Q: The target is a YCII-related domain-containing protein from Hymenobacter: MSLFAYLLQPAGGTLSCPEAAQAEAEILAAHFRHLQRLQVGHLLKLAGVGGQANFGMVLFEAESSAMAEAVMNADPLVSSGCMTAQCVPFQIVLQSMSTQLPNAA

The starting minibinder is: SAEEQLKEILEALEFILKELKKARRRIRASGGDKEARYAAAWLSGRFNMLAQRFKKIAERAGAGDLSPELDELMEEFEEIMEEIANQ

The predicted pose of the binder on its target:
Amino acid sequence: MSLFAYLLQPAGGTLSCPEAAQAEAEILAAHFRHLQRLQVGHLLKLAGVGGQANFGMVLFEAESSAMAEAVMNADPLVSSGCMTAQCVPFQIVLQSMSTQLPNAA
Amino acid sequence: SAEEQLKEILEALEFILKELKKARRRIRASGGDKEARYAAAWLSGRFNMLAQRFKKIAERAGAGDLSPELDELMEEFEEIMEEIANQ
């Protein structure tokens, strides 16, 4: 098992039209279920949303780069084309002993 | 045109507010609803980004008279997010 990360960024264009915003909301629900599957399988280390940058981050374990890319490509935000991402090996250099995630806001 | 872009942004903000209201209802029912809180965090980032884009376009085009419509949406947004944060 090795550690991998992918960053979710908008796939060009803006969500300036109502249909795009609605479709993204539905895809976000599917994306959350994707993250839950990783969490239940004990592979997910961190997932979060960057505020005004409007990006996501997913940190997880996989047996290989090929398997990590398959996990990324199965993410509904990626497979739908809403976001772009690149999966890269990741190494934690420093980590706090305990981190509480704030409530969504 | 700039005015068309601004009206499209207002429509997108209205849809985001509808989705945030769904998340608020779920969080009212269960404060530990991680899915609803994750969606709210993501949608709030989208709201703020579009609101900033609205302001930039309106300033460049001199179309500041649409600002009251944005102000109404921003007030509603702030009320929803404050409630979610207090749950």
């Amino acid at each position: 098992m090795s550690l991998f990360a992918y960053l979710l960024q908008p796939a060009g264009g803006t969500l300036s039209c109502p249909e795009a915003a609605q479709a993204e909301a539905e895809i976000l629900a599917a994306h959350f279920r994707h993250l839950q599957r990783l969490q239940v399988g004990h592979l997910l280390k961190l997932a979060g949303v960057g505020g005004q940058a409007n990006f996501g981050m997913v940190l997880f374990e996989a047996e290989s780069s090929a398997m990590a890319e398959a996990v990324m490509n199965a993410d509904p935000l990626v497979s739908s084309g809403c976001m772009t991402a690149q999966c890269v090996p990741f190494q934690i250099v420093l980590q706090s002993m305990s981190t509480q995630l704030p409530n969504a806001a | 045109s700039a005015e068309e872009q601004l009206k499209e942004i207002l429509e997108a903000l209205e849809f985001i507010l509808k989705e945030l209201k769904k998340a608020r209802r779920r969080i009212r029912a269960s404060g530990g609803d991680k899915e609803a809180r994750y969606a709210a965090a993501w949608l709030s980032g989208r709201f703020n980004m579009l609101a900033q884009r609205f302001k930039k376009i309106a300033e460049r085009a001199g179309a500041g008279d649409l600002s009251p419509e944005l102000d109404e949406l921003m007030e509603e947004f702030e009320e929803i997010m404050e409630e979610i944060a207090n749950q």

A: All structures and outcomes here are computed predictions, untested by experiment.

Q: What does Glu11Gly do in the binder's first helix?

A: Predicted affinity rises, making this the best design so far. Glu11 rests against target Pro18, which glycine hardly reaches. Binder Ala12 gains target Cys17, and binder Leu50 and Arg53 engage target Ser16, while some packing on target Leu15 and Leu28 goes. Removing the side chain may let this target loop settle differently.

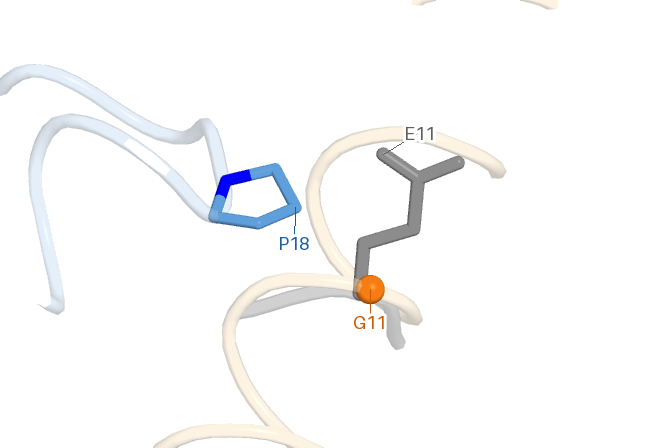
Glu11Gly beside target Pro18, with the old side chain gray, the new one orange and target residues blue. These views use one predicted model apiece and draw its polar contacts as dashes; only those that persist from model to model count as bonds in the text.

Q: With Gly11 in place, what about Ile9Leu?

A: The prediction is essentially unchanged, so Ile9 stays. Leucine sits against target Ser16, which isoleucine only grazes, but binder Leu50 loses that same serine, perhaps an even trade.

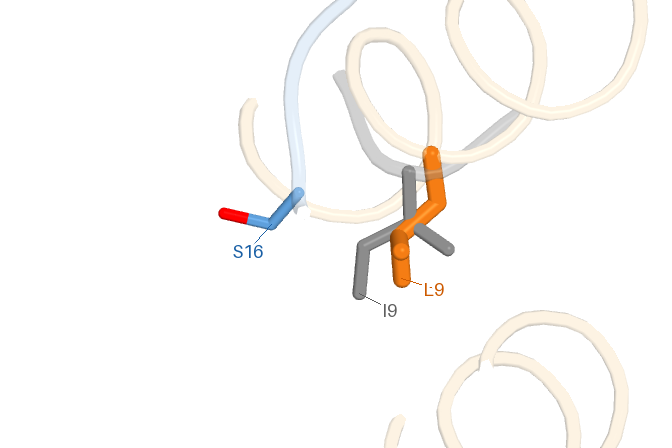
Ile9Leu beside target Ser16.

Q: And Met49Ile, in the second helix?

A: It scores below the best design so far. Methionine lies against target Thr14, whereas the shorter, branched isoleucine merely brushes target Pro10 and Asn54. Binder Leu43 gains target Leu28, but binder Arg53 loses its hydrogen bond to target Ser16.

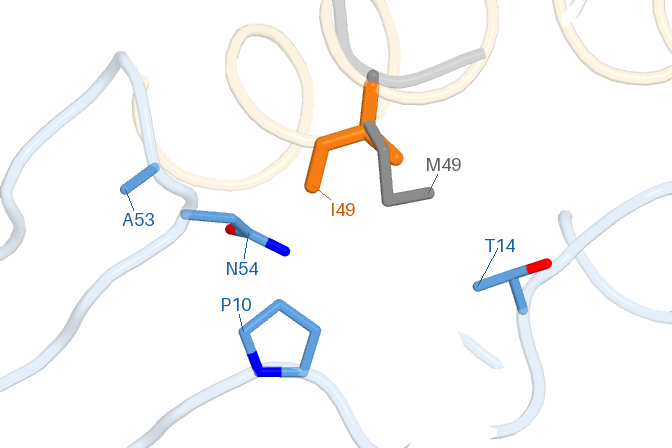
Met49Ile with target Pro10, Thr14, Ala53 and Asn54.

Q: How does Arg53Lys fare?

A: Predicted affinity holds level, and Arg53 stays. Arginine hydrogen-bonds to target Thr14 and Ser16. Lysine, also long and positive, keeps only the serine, suggesting that the Thr14 bonds are dispensable.

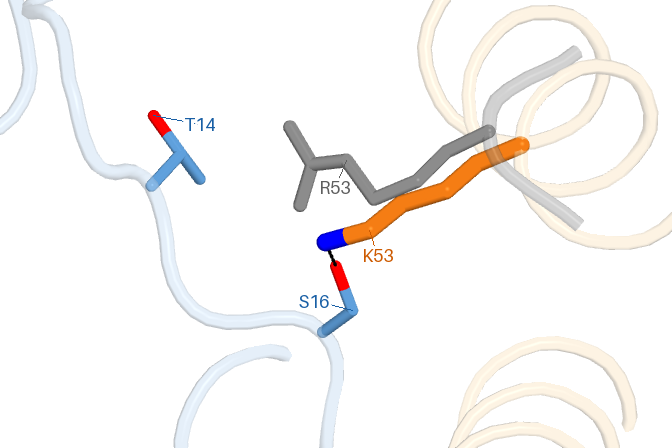
Arg53Lys with target Thr14 and Ser16.

Q: What about Glu8Ile, Ile16Glu and Glu35Phe together?

A: This mutant comes out far behind in the prediction. Beforehand, binder Glu8 meets target Cys17, binder Ile16 skims target Ala21, and binder Glu35 lies against target Phe32. The mutant cannot be placed reliably on the target, and no single substitution can be blamed.

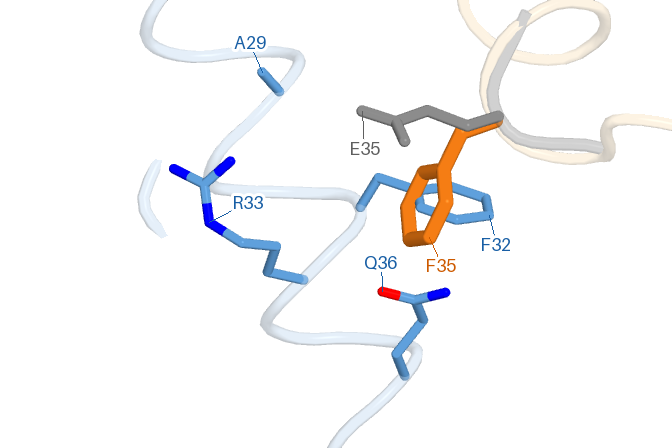
Glu35Phe laid onto the earlier design's pose, with target Ala29, Phe32, Arg33 and Gln36.

Q: And Gly11Glu with Glu35Leu and Trp42Val?

A: Predicted affinity falls sharply, with no dependable binding arrangement. Binder Trp42 fills a largely hydrophobic pocket including target Leu28, Val49, Leu77 and Met83. Valine would probably underfill it, but the mutant also reverses the helpful Gly11 substitution and alters the contact with target Phe32, so the causes are entangled.

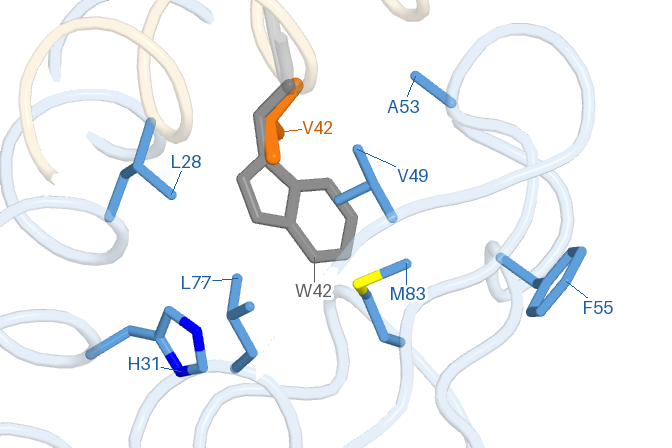
Trp42Val among target Leu28, Val49, Leu77 and Met83.

Q: What happens with Tyr38Trp?

A: It is predicted to diminish binding greatly. Tyrosine hydrogen-bonds to target His31 and nestles among target Leu28, Phe32, Leu35 and Val49. Tryptophan keeps the bond but trades target Leu28 and Val49 for Ala47 and Gly48, so the larger ring may fit less well. Binder Arg53 also loses its bond to target Ser16.

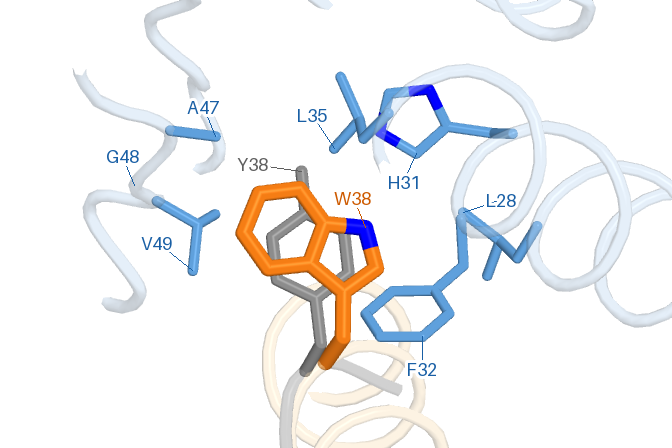
Tyr38Trp with target Leu28, His31, Phe32, Leu35, Ala47, Gly48 and Val49.

Q: And Tyr38Ile?

A: This scores far below the best design so far, and its position on the target is uncertain. Isoleucine is hydrophobic but has neither a ring nor a hydroxyl for target His31. Together, these two mutants suggest that the site favors tyrosine's particular shape and chemistry.

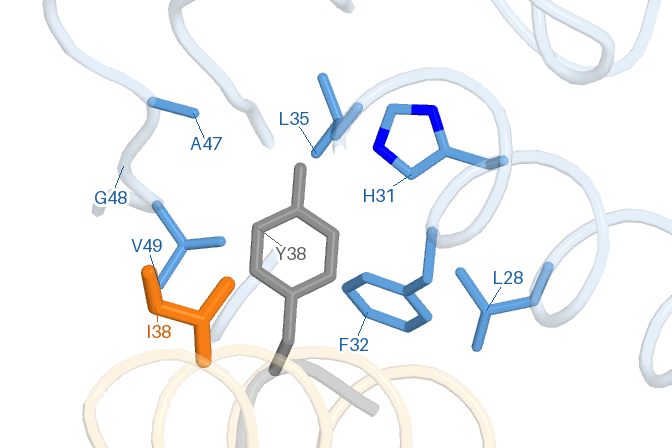
Tyr38Ile with target Leu28, His31, Phe32, Leu35 and Val49.

Q: What does Glu35Trp do?

A: Predicted affinity falls. Glutamate touches target Phe32, and tryptophan extends that contact to target Leu35 and Gln36. Binder Ala39 also gains target Phe32, while binder Ala12 loses target Cys17. That distant loss may matter, but the contacts give no clear explanation.

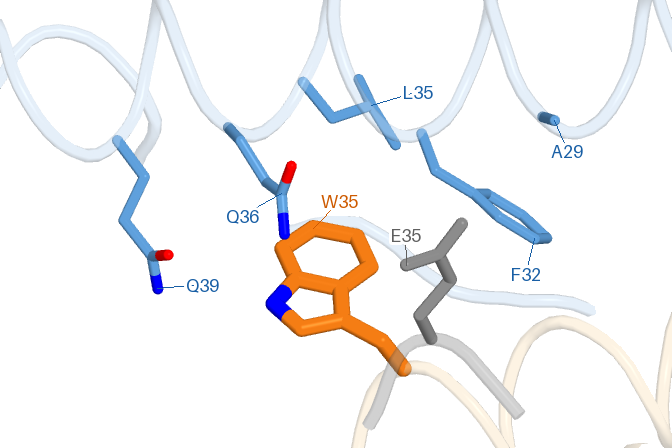
Glu35Trp with target Phe32, Leu35 and Gln36.

Q: How about Met49Arg?

A: It comes out about even and is not kept. Arginine leans on target Pro10 in place of Thr14. Binder Arg53 loses its bond to target Ser16 here too, so that loss alone probably does not explain Met49Ile.

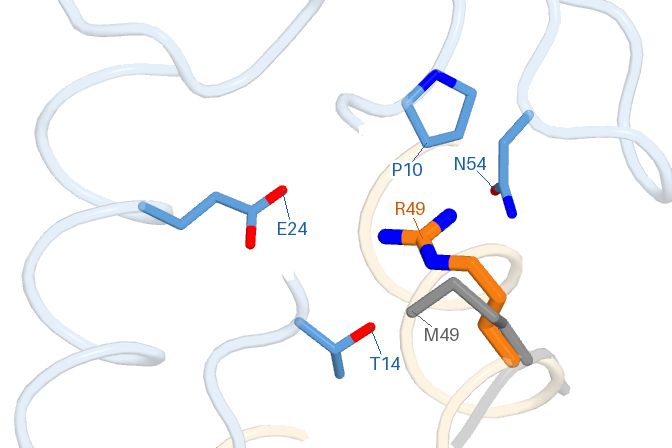
Met49Arg with target Pro10, Thr14, Glu24 and Asn54.

Q: And Ala12Leu?

A: Predicted affinity falls steeply. Alanine tucks against target Cys17, while leucine loses it and only grazes target Ala21. A small side chain may be what lets the first helix lie close to this loop.

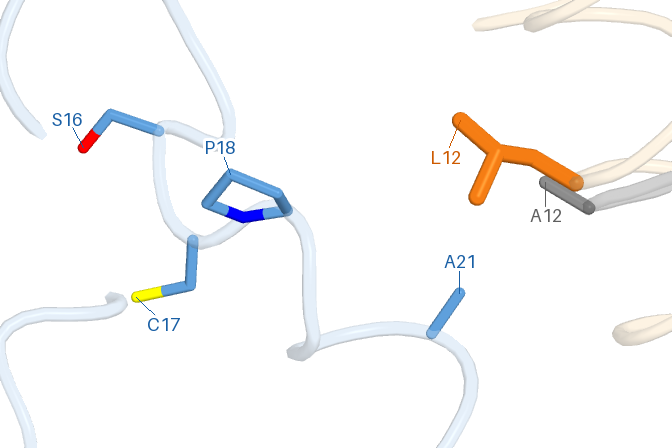
Ala12Leu with target Ser16, Cys17, Pro18 and Ala21.

Q: What about Leu43His?

A: It is predicted to boost binding, and joins Gly11 in the best design so far. Leucine has no consistent target contact, whereas histidine reaches target Ala25. Its flat, polar ring may suit the edge of the hydrophobic patch.

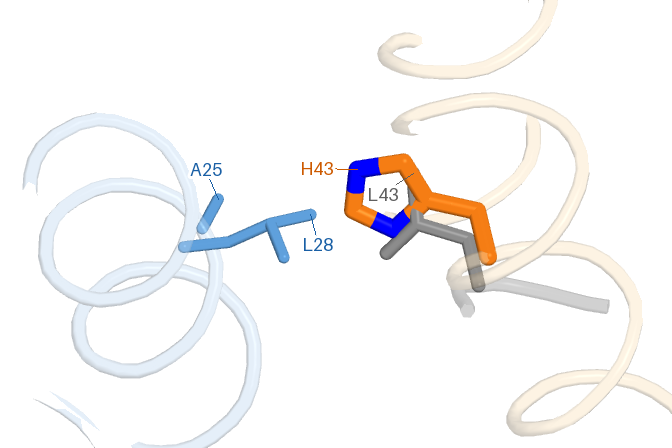
Leu43His with target Ala25 and Leu28.

Q: On that design, what does Glu19Asp do?

A: The mutant comes out far behind in the prediction. Glutamate rests on target Ala25, which aspartate scarcely reaches, and binder Phe15 loses that alanine as well. The charge is the same, so side-chain length seems to matter.

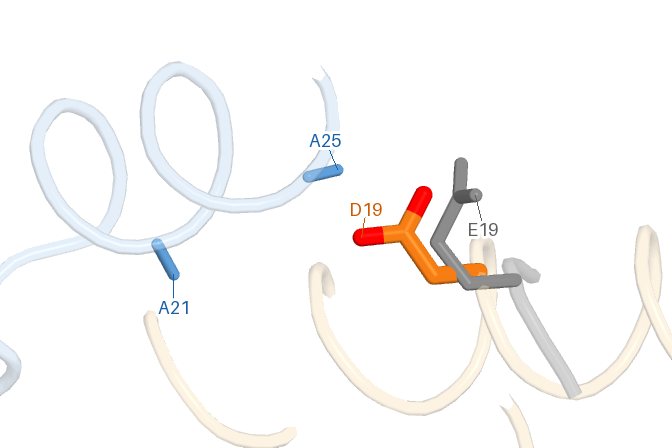
Glu19Asp with target Ala21 and Ala25.

Q: How do Ala12Leu, Gly45Thr and Met49Tyr fare together?

A: They score far below the best design so far. Each larger residue finds new partners: Leu12 adds target Leu15, Thr45 meets target Val49, Gly50 and Gly51, and Tyr49 meets target Leu15 and Asn54. However, binder Glu8, His43 and Leu50 lose target Cys17, Ala25 and Ser16, respectively. The added bulk may displace existing packing, and Ala12Leu is already unfavorable alone.

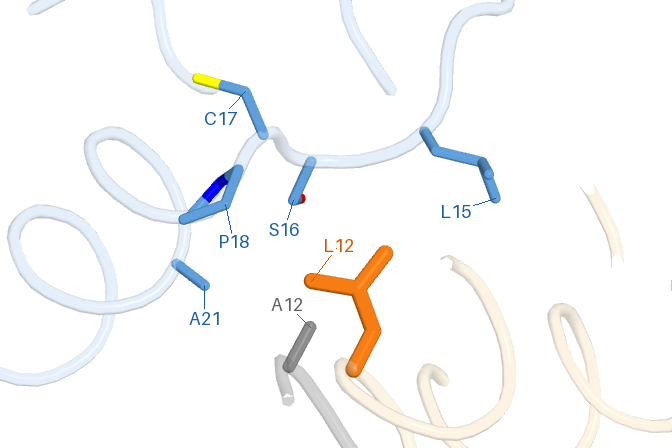
Ala12Leu with target Leu15, Ser16, Cys17, Pro18 and Ala21.

Q: What about Phe15Tyr, Trp42Thr and Arg46Lys?

A: Predicted affinity falls heavily, and no trustworthy complex emerges. Beforehand, binder Phe15 covers target Ala21, Gln22 and Ala25, binder Trp42 occupies the pocket, and binder Arg46 forms a salt bridge with target Glu24. Threonine may be too small for the pocket, though its effect is not isolated.

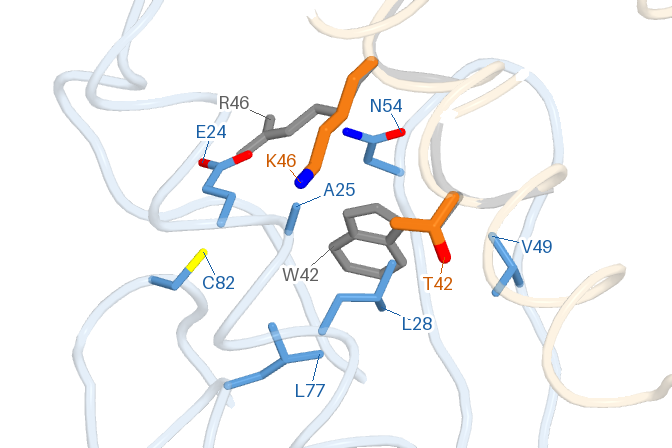
Trp42Thr and Arg46Lys laid onto the earlier design's pose, with target Glu24, Leu28, Val49 and Leu77.

Q: And Ile9Leu, Lys34Ala and Trp42Tyr?

A: This mutant comes out ahead in the prediction, and all three substitutions are kept. Tyr42 retains tryptophan's contacts with target Leu28 and Met83, trades target Val49 for Leu77, and hydrogen-bonds to target Glu24. Leu9 again gains target Ser16 as binder Leu50 loses it, and Ala34, like lysine, only skims target Phe32. Since Ile9Leu alone is neutral on an earlier design, tyrosine's hydroxyl is a plausible contributor, but the credit cannot be assigned.

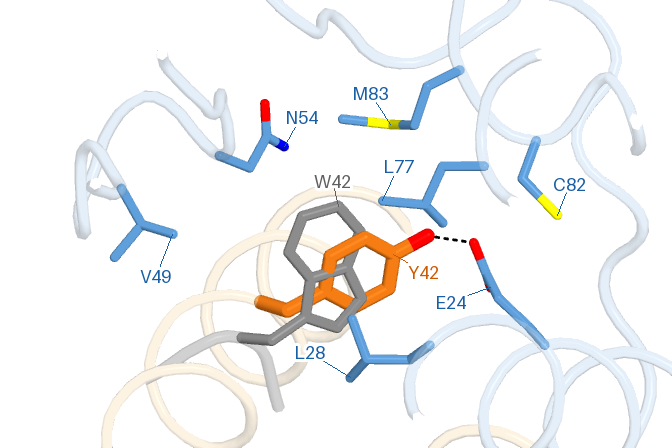
Trp42Tyr with target Glu24, Leu28, Val49, Leu77 and Met83.

Q: What does Met49Gln do from there?

A: Predicted affinity hardly moves, so Met49 stays. Methionine now only brushes target Pro10 and Thr14, and glutamine makes no lasting contact, so there is apparently little to lose.

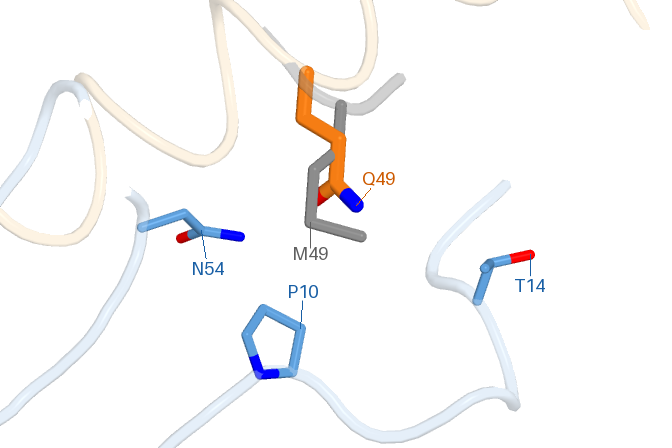
Met49Gln with target Pro10, Thr14 and Asn54.

Q: Where does that leave the design?

A: The overall best carries Ile9Leu, Glu11Gly, Lys34Ala, Trp42Tyr and Leu43His. It scores far above the start, with a confidently predicted interface: SAEEQLKELLGALEFILKELKKARRRIRASGGDAEARYAAAYHSGRFNMLAQRFKKIAERAGAGDLSPELDELMEEFEEIMEEIANQ

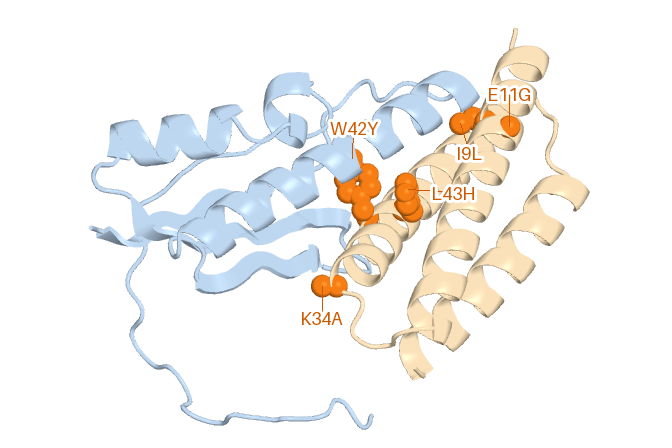
The final complex, with the target pale blue, the binder pale orange and side chains that differ from the start as orange spheres.

Q: What does this target want from a binder?

A: The predictions favor aromatic residues on the binder's second helix, against the hydrophobic patch around target Leu28. Binder Tyr38 and Tyr42 combine ring packing with hydrogen bonds to target His31 and Glu24, respectively. Beside them, binder His43 lies against target Ala25 and Leu28, and positively charged binder Arg46 pairs with target Glu24.

On the first helix, they favor small Gly11 and Ala12 near target Cys17 and Pro18, with the binder's Phe15 ring and full-length Glu19 reaching target Ala25. Binder positions 9, 49 and 53 tolerate some change, though isoleucine at 49 is disfavored.

The predictions argue against replacing binder Tyr38, enlarging Ala12, shortening Glu19 or putting tryptophan at 35. Small residues at 42 also look unfavorable, although that evidence comes only from combined substitutions.